# Mutating a nanobody against a bS18 acetyltransferase

The target is [ribosomal protein bS18]-alanine N-acetyltransferase from Mycoplasmatota.

Target sequence: MIRLMTTKDIKAVVLLEEEAFSESLGYDFIEKEIKEHPFAYYYVLEENHEIKGYIGLWINDEVGQVVNFLVKKAYQRLGFGKELLTYAMGVFKEHRVGVITLEVRESNHKAISLYESFGFHQSHKRKNYYKDEDALVLLWRD

Starting nanobody, numbered sequentially along the chain: QVQLVETGGGLVQPGGSLRLSCTASGFDVEEDNMTWYRQAPGKQRELVAVIFSIGDATNYTDSVRGRFTISRDNTKNMVYLQMNSLKPEDTAVYYCNVFRSKSWGQGTQVTVSS

This is the structural model for those sequences.
């Protein structure tokens, strides 16, 4: 089940990030996103009382961004990434978003393929966006 | 390395105006969502304004909407906050930031007093 993230989810999300990346955006960062940013929409995928992934969106007028997207490694081959992105695209449509952008590591071919299957196209690169790697900017237009 | 330096604060009377500047280095402001935050004494830091990397779309916290304007100058790699119709409640240290950065500059003090 996909639902809005609440403050009760933040500890689990931090742990999920630490497992995946050995670091996290941190509790205070995520709390700020969901409590203070009216343009931020964060959703969790929860099954069997476990948070298995989440996606964070920024939406303002006709512009959308996927700003965070993570599925627990153990569940990545089970279609939860596609389920979360399907949900997010529905949210963007509901808000009448006409253009969506996101950044992804150039080396993350699996994520790039997933985004392209949803109609995202490669636009340009941002040098040194990640400390050790360039970002590929992907663009979706209605 | 990402660095953000805020300037332009000062003492102003209610109803007055100030323009804050944020000088960025280590990244291009054109490519990122840029934000202004403020922190009043004894209060938590709060969002003031955002300008999105795509389309220069903007958003504001309700208490400043219609009075403050965020903008950027990509050639100077700067972000601005034009603050009009200032109220005593706007008194705070103002910070600019880039999405995902956990580092904060020193900020710039805005004091609105009669």
């Amino acid at each position: 089940m996909i639902r809005l993230m609440t403050t009760k989810d933040i500890k689990a999300v931090v742990l999920l990030e630490e497992e995946a990346f050995s670091e996290s955006l941190g509790y205070d960062f995520i709390e700020k996103e969901i409590k203070e940013h009216p343009f931020a929409y964060y959703y969790v995928l929860e099954e069997n009382h476990e948070i298995k992934g989440y996606i964070g969106l920024w939406i303002n007028d006709e512009v959308g961004q996927v700003v965070n997207f993570l599925v627990k490694k153990a569940y990545q081959r089970l279609g939860f990434g596609k389920e979360l992105l399907t949900y997010a695209m529905g949210v963007f449509k509901e808000h009448r978003v006409g253009v969506i952008t996101l950044e992804v590591r150039e080396s993350n071919h699996k994520a790039i393929s997933l985004y392209e299957s949803f109609g995202f196209h490669q636009s340009h690169k941002r040098k040194n966006y990640y400390k050790d790697e360039d970002a590929l900017v992907l663009l979706w237009r209605d | 390395q990402v660095q953000l330096v805020e300037t332009g604060g000062g003492l102003v009377q209610p109803g007055g105006s100030l323009r804050l500047s944020c000088t960025a280095s280590g990244f291009d402001v054109e490519e990122d969502n840029m934000t202004w935050y403020r922190q009043a004494p004894g209060k938590q830091r709060e969002l003031v304004a955002v300008i999105f990397s795509i389309g220069d779309a903007t958003n504001y916290t309700d208490s400043v909407r219609g009075r403050f304007t965020i903008s950027r100058d990509n050639t100077k790699n700067m972000v601005y906050l034009q603050m009009n119709s200032l109220k005593p409640e706007d008194t705070a240290v103002y910070y600019c930031n880039v999405f995902r950065s956990k580092s904060w500059g020193q900020g710039t003090q805005v004091t609105v007093s009669s």

All structures and binding outcomes here come from computer prediction, not from measurement.

## R100Y

How does R100Y change predicted binding? It impairs it. R100, in the binder's CDR3, only grazes the target's V67 and Y129, yet with tyrosine there the complex cannot be modelled with confidence. Such light contacts do not explain the loss. The starting design stays.

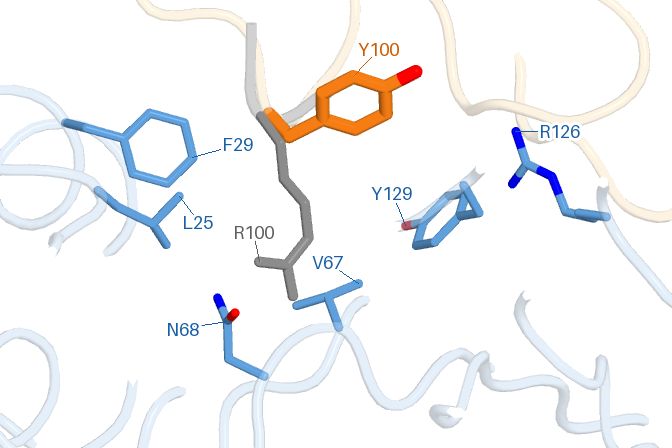
R100Y near the target's V67, R126 and Y129, with the old side chain gray, the new one orange and target residues blue. Only one of the repeated predictions is pictured each time, with dashes for its possible hydrogen bonds; the discussion ignores those that don't recur across predictions.

## I54V, T58V, N59I and R100W

Is predicted binding better or worse with I54V, T58V, N59I and R100W together? Worse. In CDR2, I54 rests against the target's V63, V99 and T101, while N59 and the backbone of T58 hydrogen-bond to its N60. Isoleucine cannot replace the side-chain bond of N59, but no reliable pose emerges, and the blame cannot be assigned to any one mutation.

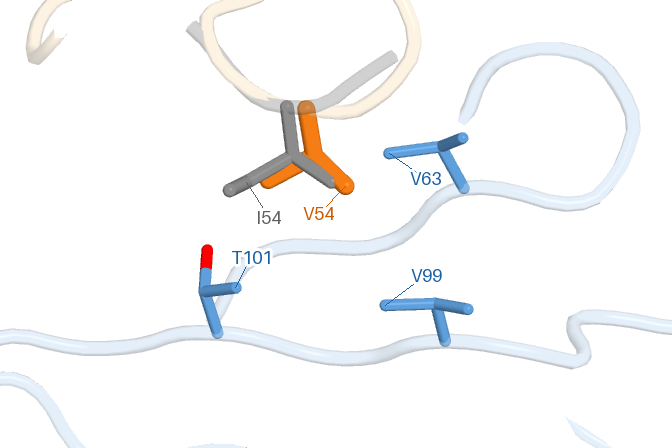
I54V beside the target's V63, V99 and T101.

## F99R

Would the binder be expected to hold on more firmly with F99R? Yes, more firmly. The CDR3 phenylalanine lies against the target's F29, W58 and V67. Arginine keeps that packing and adds a salt bridge to E33 and hydrogen bonds to Y42 and N68. Its long stem and charged tip seem to suit a site that mixes nonpolar and polar groups. This becomes the best design so far.

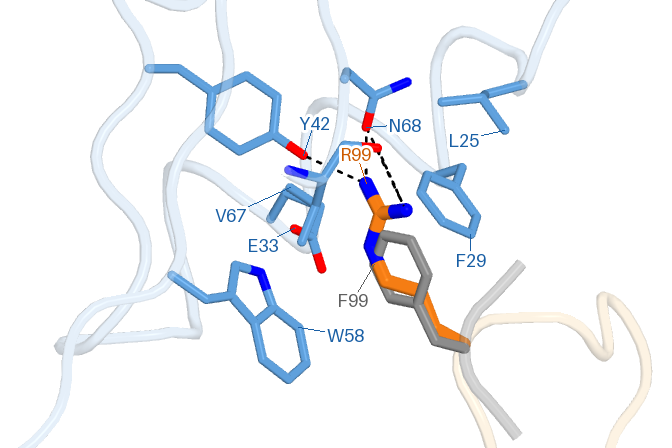
F99R among the target's F29, E33, Y42, W58, V67 and N68.

## E31R

Is predicted binding lower or higher after E31R? Much lower. E31, in CDR1, packs against the target's R126, with a salt bridge and a backbone hydrogen bond. Reversing the charge leaves no dependable pose. With the binder's other residues as they stand, that attraction may be needed, so E31 stays.

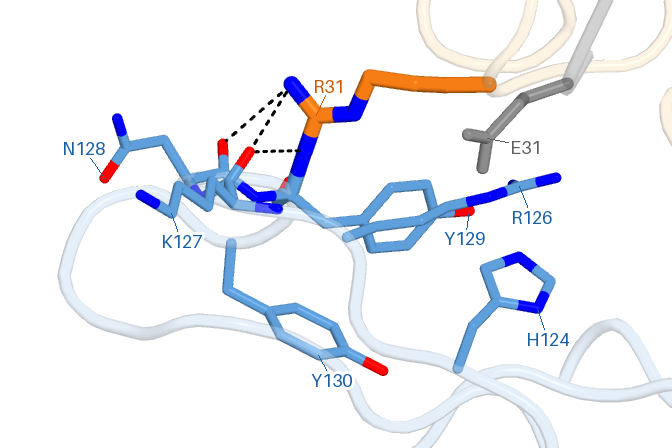
E31R near the target's H124, R126 and K127.

## G55L

What effect is G55L predicted to have on binding? Negligible. This CDR2 glycine has no lasting contact with the target. Leucine reaches the target's V63, but the binder's framework Y37 loses its packing against the target's K32. Gain and loss may cancel, and the mutation is not kept.

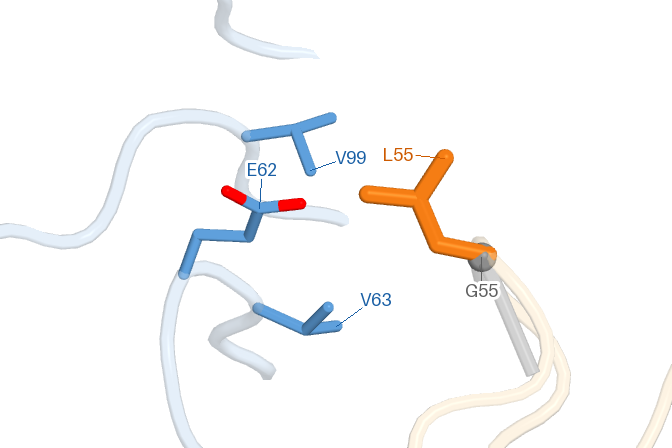
G55L beside the target's E62, V63 and V99.

## F52Y, S53N, I54E and R99H

How would we characterise predicted binding with F52Y, S53N, I54E and R99H? Severely impaired. In CDR2, Y52 keeps the target's W58 and gains Q65, but leaves F39 and N60. N53 keeps the hydrogen bond to Q65 and also reaches E103 and R126. E54 gives up V63 and forms a salt bridge with R126, while the binder's D32 loses its own.

In CDR3, H99 retains only the packing on the target's W58. The new polar contacts apparently fail to cover the losses, and the set is dropped.

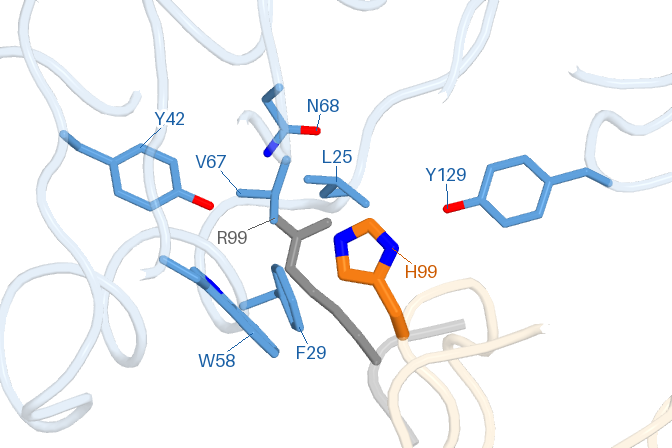
R99H among the target's F29, Y42, W58, V67 and N68.

## R99Y

Does R99Y leave modelled binding better or worse than in the best design so far? Far worse. Tyrosine still lies against the target's F29, W58 and V67 and hydrogen-bonds to Y42, but the E33 salt bridge and the N68 bond disappear. The binder's R100 gains a bond to the target's Y129, without rescuing the candidate. Filling this site seems insufficient without arginine's charged tip.

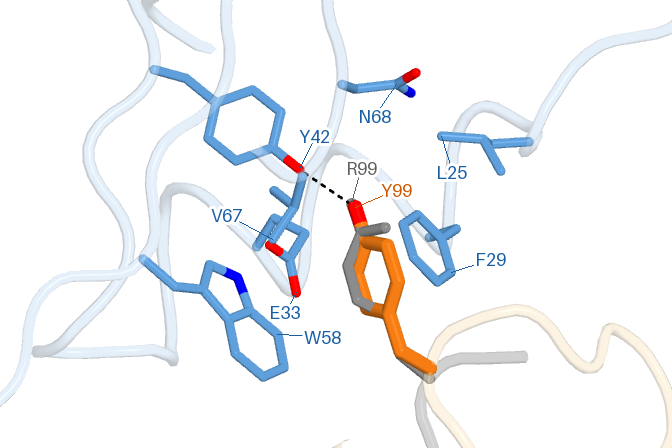
R99Y with the target's F29, E33, Y42, W58 and N68.

## N33D

With N33D, would we expect a firmer hold? No, a much weaker one. N33, in CDR1, sits against the target's W58 and hydrogen-bonds to Q65. Aspartate is nearly the same shape, yet it yields no trustworthy pose. Plausibly the site needs the amide's hydrogen-bond donor, or tolerates a charge poorly beside the tryptophan.

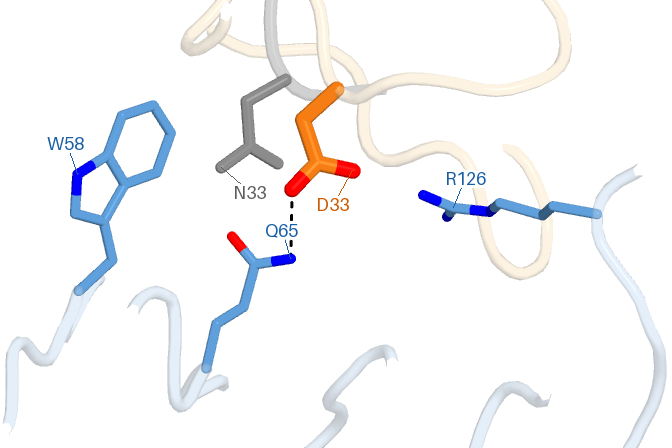
N33D beside the target's W58, Q65 and R126.

## R99H

Does R99H on its own lower or raise predicted binding? It lowers it. Shorter and mostly uncharged, histidine touches the target's W58 but loses F29, V67 and the polar links to E33, Y42 and N68. That again points to arginine's reach and charge, although the contacts do not explain why tyrosine, which retains more of them, suffers the larger drop.

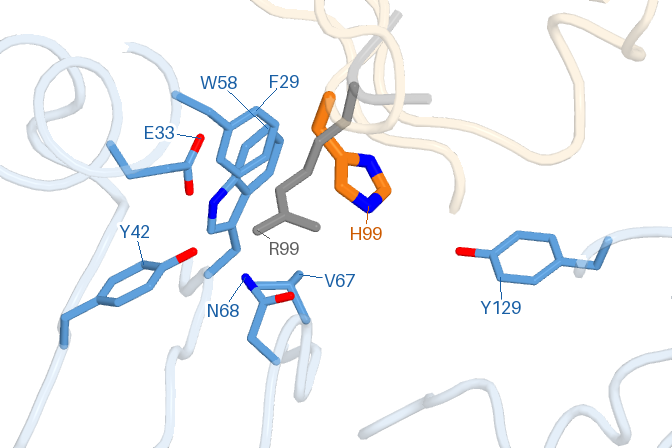
R99H with the target's F29, E33, Y42, W58 and V67.

## A57R

What word sums up predicted binding after A57R? Collapse. The small CDR2 alanine just brushes the target's N60 and D61. Arginine forms a salt bridge with E62 and packs on V63, and the binder's T35 gains contact with the target's W58.

However, the binder's Y37, F52 and T58 lose their respective contacts with the target's H37, F39 and N60. Accommodating the long side chain may shift the binder, costing more than the salt bridge returns. A57 stays.

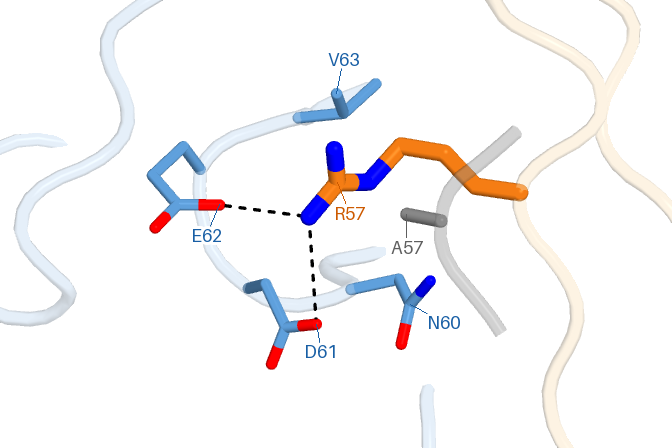
A57R beside the target's N60, D61, E62 and V63.

## N33I, F52R, A57S and R100N

What becomes of predicted binding with N33I, F52R, A57S and R100N? It is badly impaired, and the binder finds no convincing pose. Isoleucine cannot make N33's hydrogen bond to the target's Q65, and F52R puts a charge where a ring met F39, W58 and N60. A57S alters a marginal contact, while R100N shortens a side chain that lay against the target's Y129, though close to the like charge of R126. Any of these could contribute.

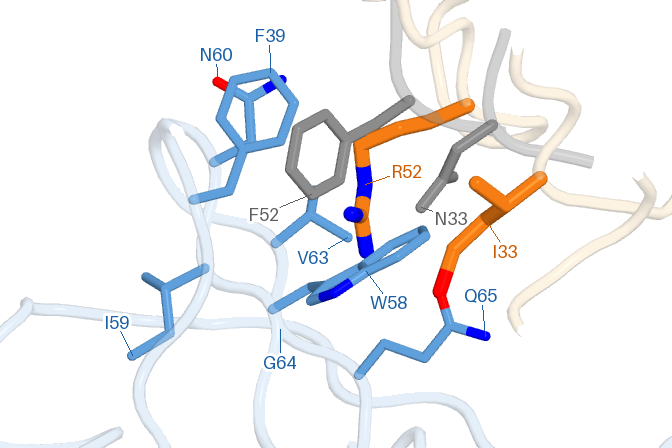
F52R and N33I near the target's F39, W58, N60 and Q65.

## E31R, V50L, F52V and G55L

Do E31R, V50L, F52V and G55L together make predicted binding better or worse? Better. In CDR2, L50 extends beyond the target's F39 to W58 and N60, covering the surface that F52 used to occupy. The smaller V52 meets W58 and Q65, and L55 meets the target's V99.

R31 trades the salt bridge with the target's R126 for a hydrogen bond to the backbone of K127. The binder's D32 also loses its bridge to R126, and Y37 loses the target's K32 and H37.

Alone, E31R was very harmful and G55L neutral, so their effects appear to depend on their neighbours. Repacking CDR2 may make the salt bridges dispensable, but no single mutation can take the credit. All four are carried forward.

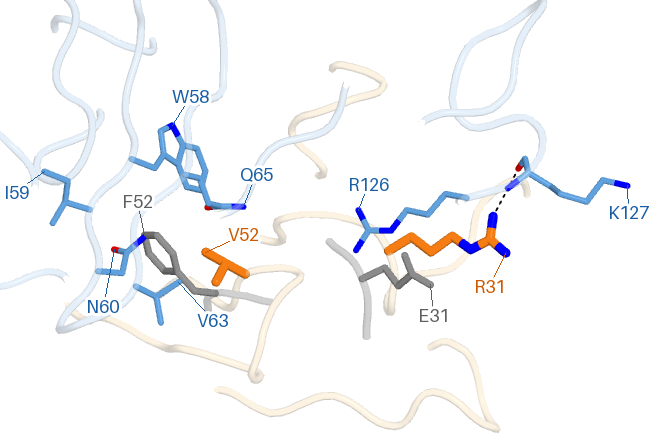
F52V and E31R with the target's W58, Q65, R126 and K127.

## R100I

Would R100I give a firmer modelled grip? No, a far looser one. R100 now lies against the target's Y129 and hydrogen-bonds to its backbone, whereas isoleucine makes no stable contact. The binder's E30 and R31 gain backbone-mediated bonds to that target loop, but V52 leaves the target's W58, and R99 loses E33 and Y42. Arginine at 100 may therefore help to position its neighbour, which would fit the poor showing of the other replacements here.

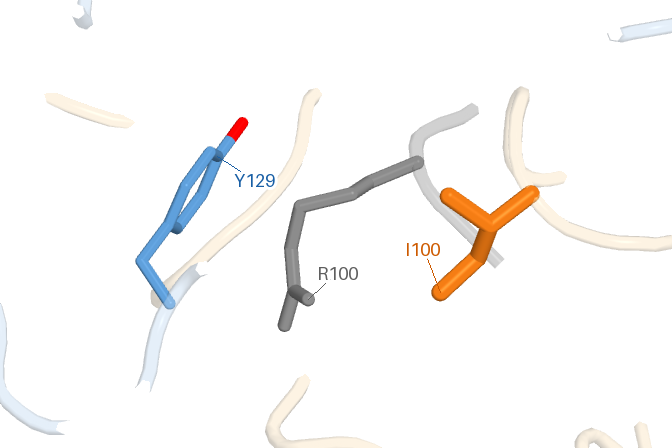
R100I beside the target's Y129.

## I54T

Is computed binding lower or higher with I54T? Higher. In the best design so far, I54 packs only against the target's T101. Threonine, similarly branched, preserves that contact and adds a hydrogen bond to R126. The binder's L55 also spreads onto the target's V63 and T101. A small polar residue seems to suit this spot, with leucine next door supplying the nonpolar cover. I54T is kept.

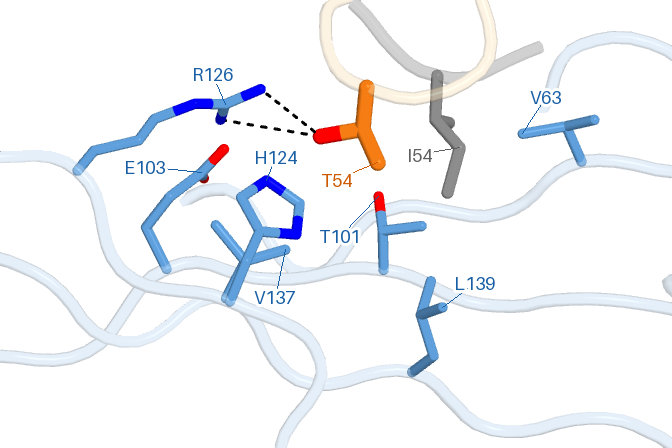
I54T with the target's V63, T101 and R126.

## N97W

Can a single word describe the predicted effect of N97W on binding? Ruinous. N97, at the base of CDR3, scarcely reaches the target's K32. With tryptophan, the binder cannot be placed reliably. The large ring may crowd the interface or disturb the loop, though the contacts cannot tell us which. N97 stays.

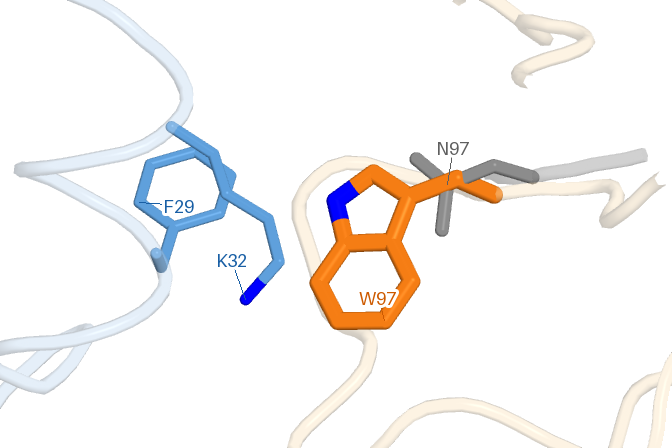
N97W near the target's F29 and K32.

## L50I, V52D, T54D and A57D

How does predicted binding fare with L50I, V52D, T54D and A57D? It is heavily impaired, with no credible pose. L50I changes the branching of the side chain that covers the target's F39, W58 and N60. Aspartates replace V52 against W58 and Q65, T54 against T101 and R126, and A57 against V63. Clustering negative charges on this largely uncharged surface is probably costly, although their separate effects are unknown. The set is dropped.

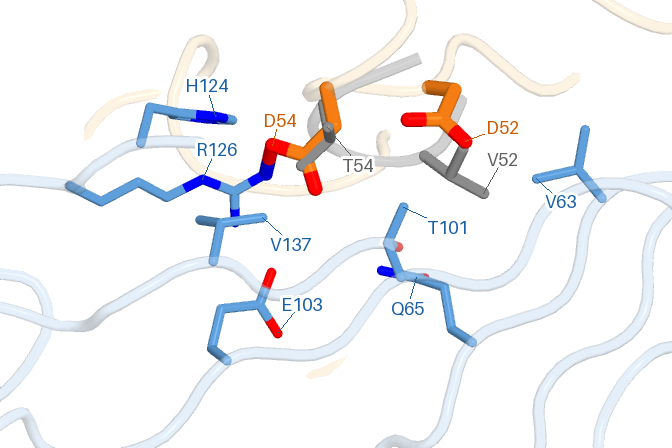
T54D and V52D near the target's Q65, T101, E103 and R126.

## The final design

The best design overall carries E31R, V50L, F52V, I54T, G55L and F99R. It is predicted to bind far better than the start, and its interface is modelled with confidence.

Final sequence: QVQLVETGGGLVQPGGSLRLSCTASGFDVERDNMTWYRQAPGKQRELVALIVSTLDATNYTDSVRGRFTISRDNTKNMVYLQMNSLKPEDTAVYYCNVRRSKSWGQGTQVTVSS

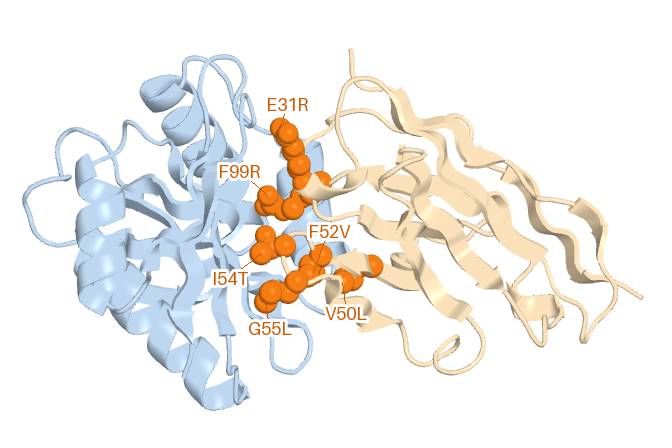
The final complex, with the target pale blue, the binder pale orange and side chains that differ from the start as orange spheres.

## What this target wants from a binder

The predictions favor arginine at binder position 99, packing against the target's F29, W58 and V67 while reaching E33, Y42 and N68. They also favor keeping R100 against the target's Y129, and the neutral amide of N33 against W58 and Q65.

In CDR2, they favor aliphatic cover: L50 and V52 around the target's W58, and L55 over V63, V99 and T101. These arrived together with R31, which bonds to the target's K127 backbone, and are best treated as a set. Small polar side chains complete the loop, with S53 bonding to the target's E103, T54 to R126 and N59 to N60. The framework contributes too: L47 lies on the target's H37, P38 and F39, R45 pairs with E36, and W104 rests on K32.

The predictions argue against replacing R99 or R100, putting aspartate at 33, adding bulk at 57 or 97, and making E31R alone. Clustered aspartates in CDR2 also look unfavorable. A new contact deserves trust only once we have checked what the rest of the interface gives up for it.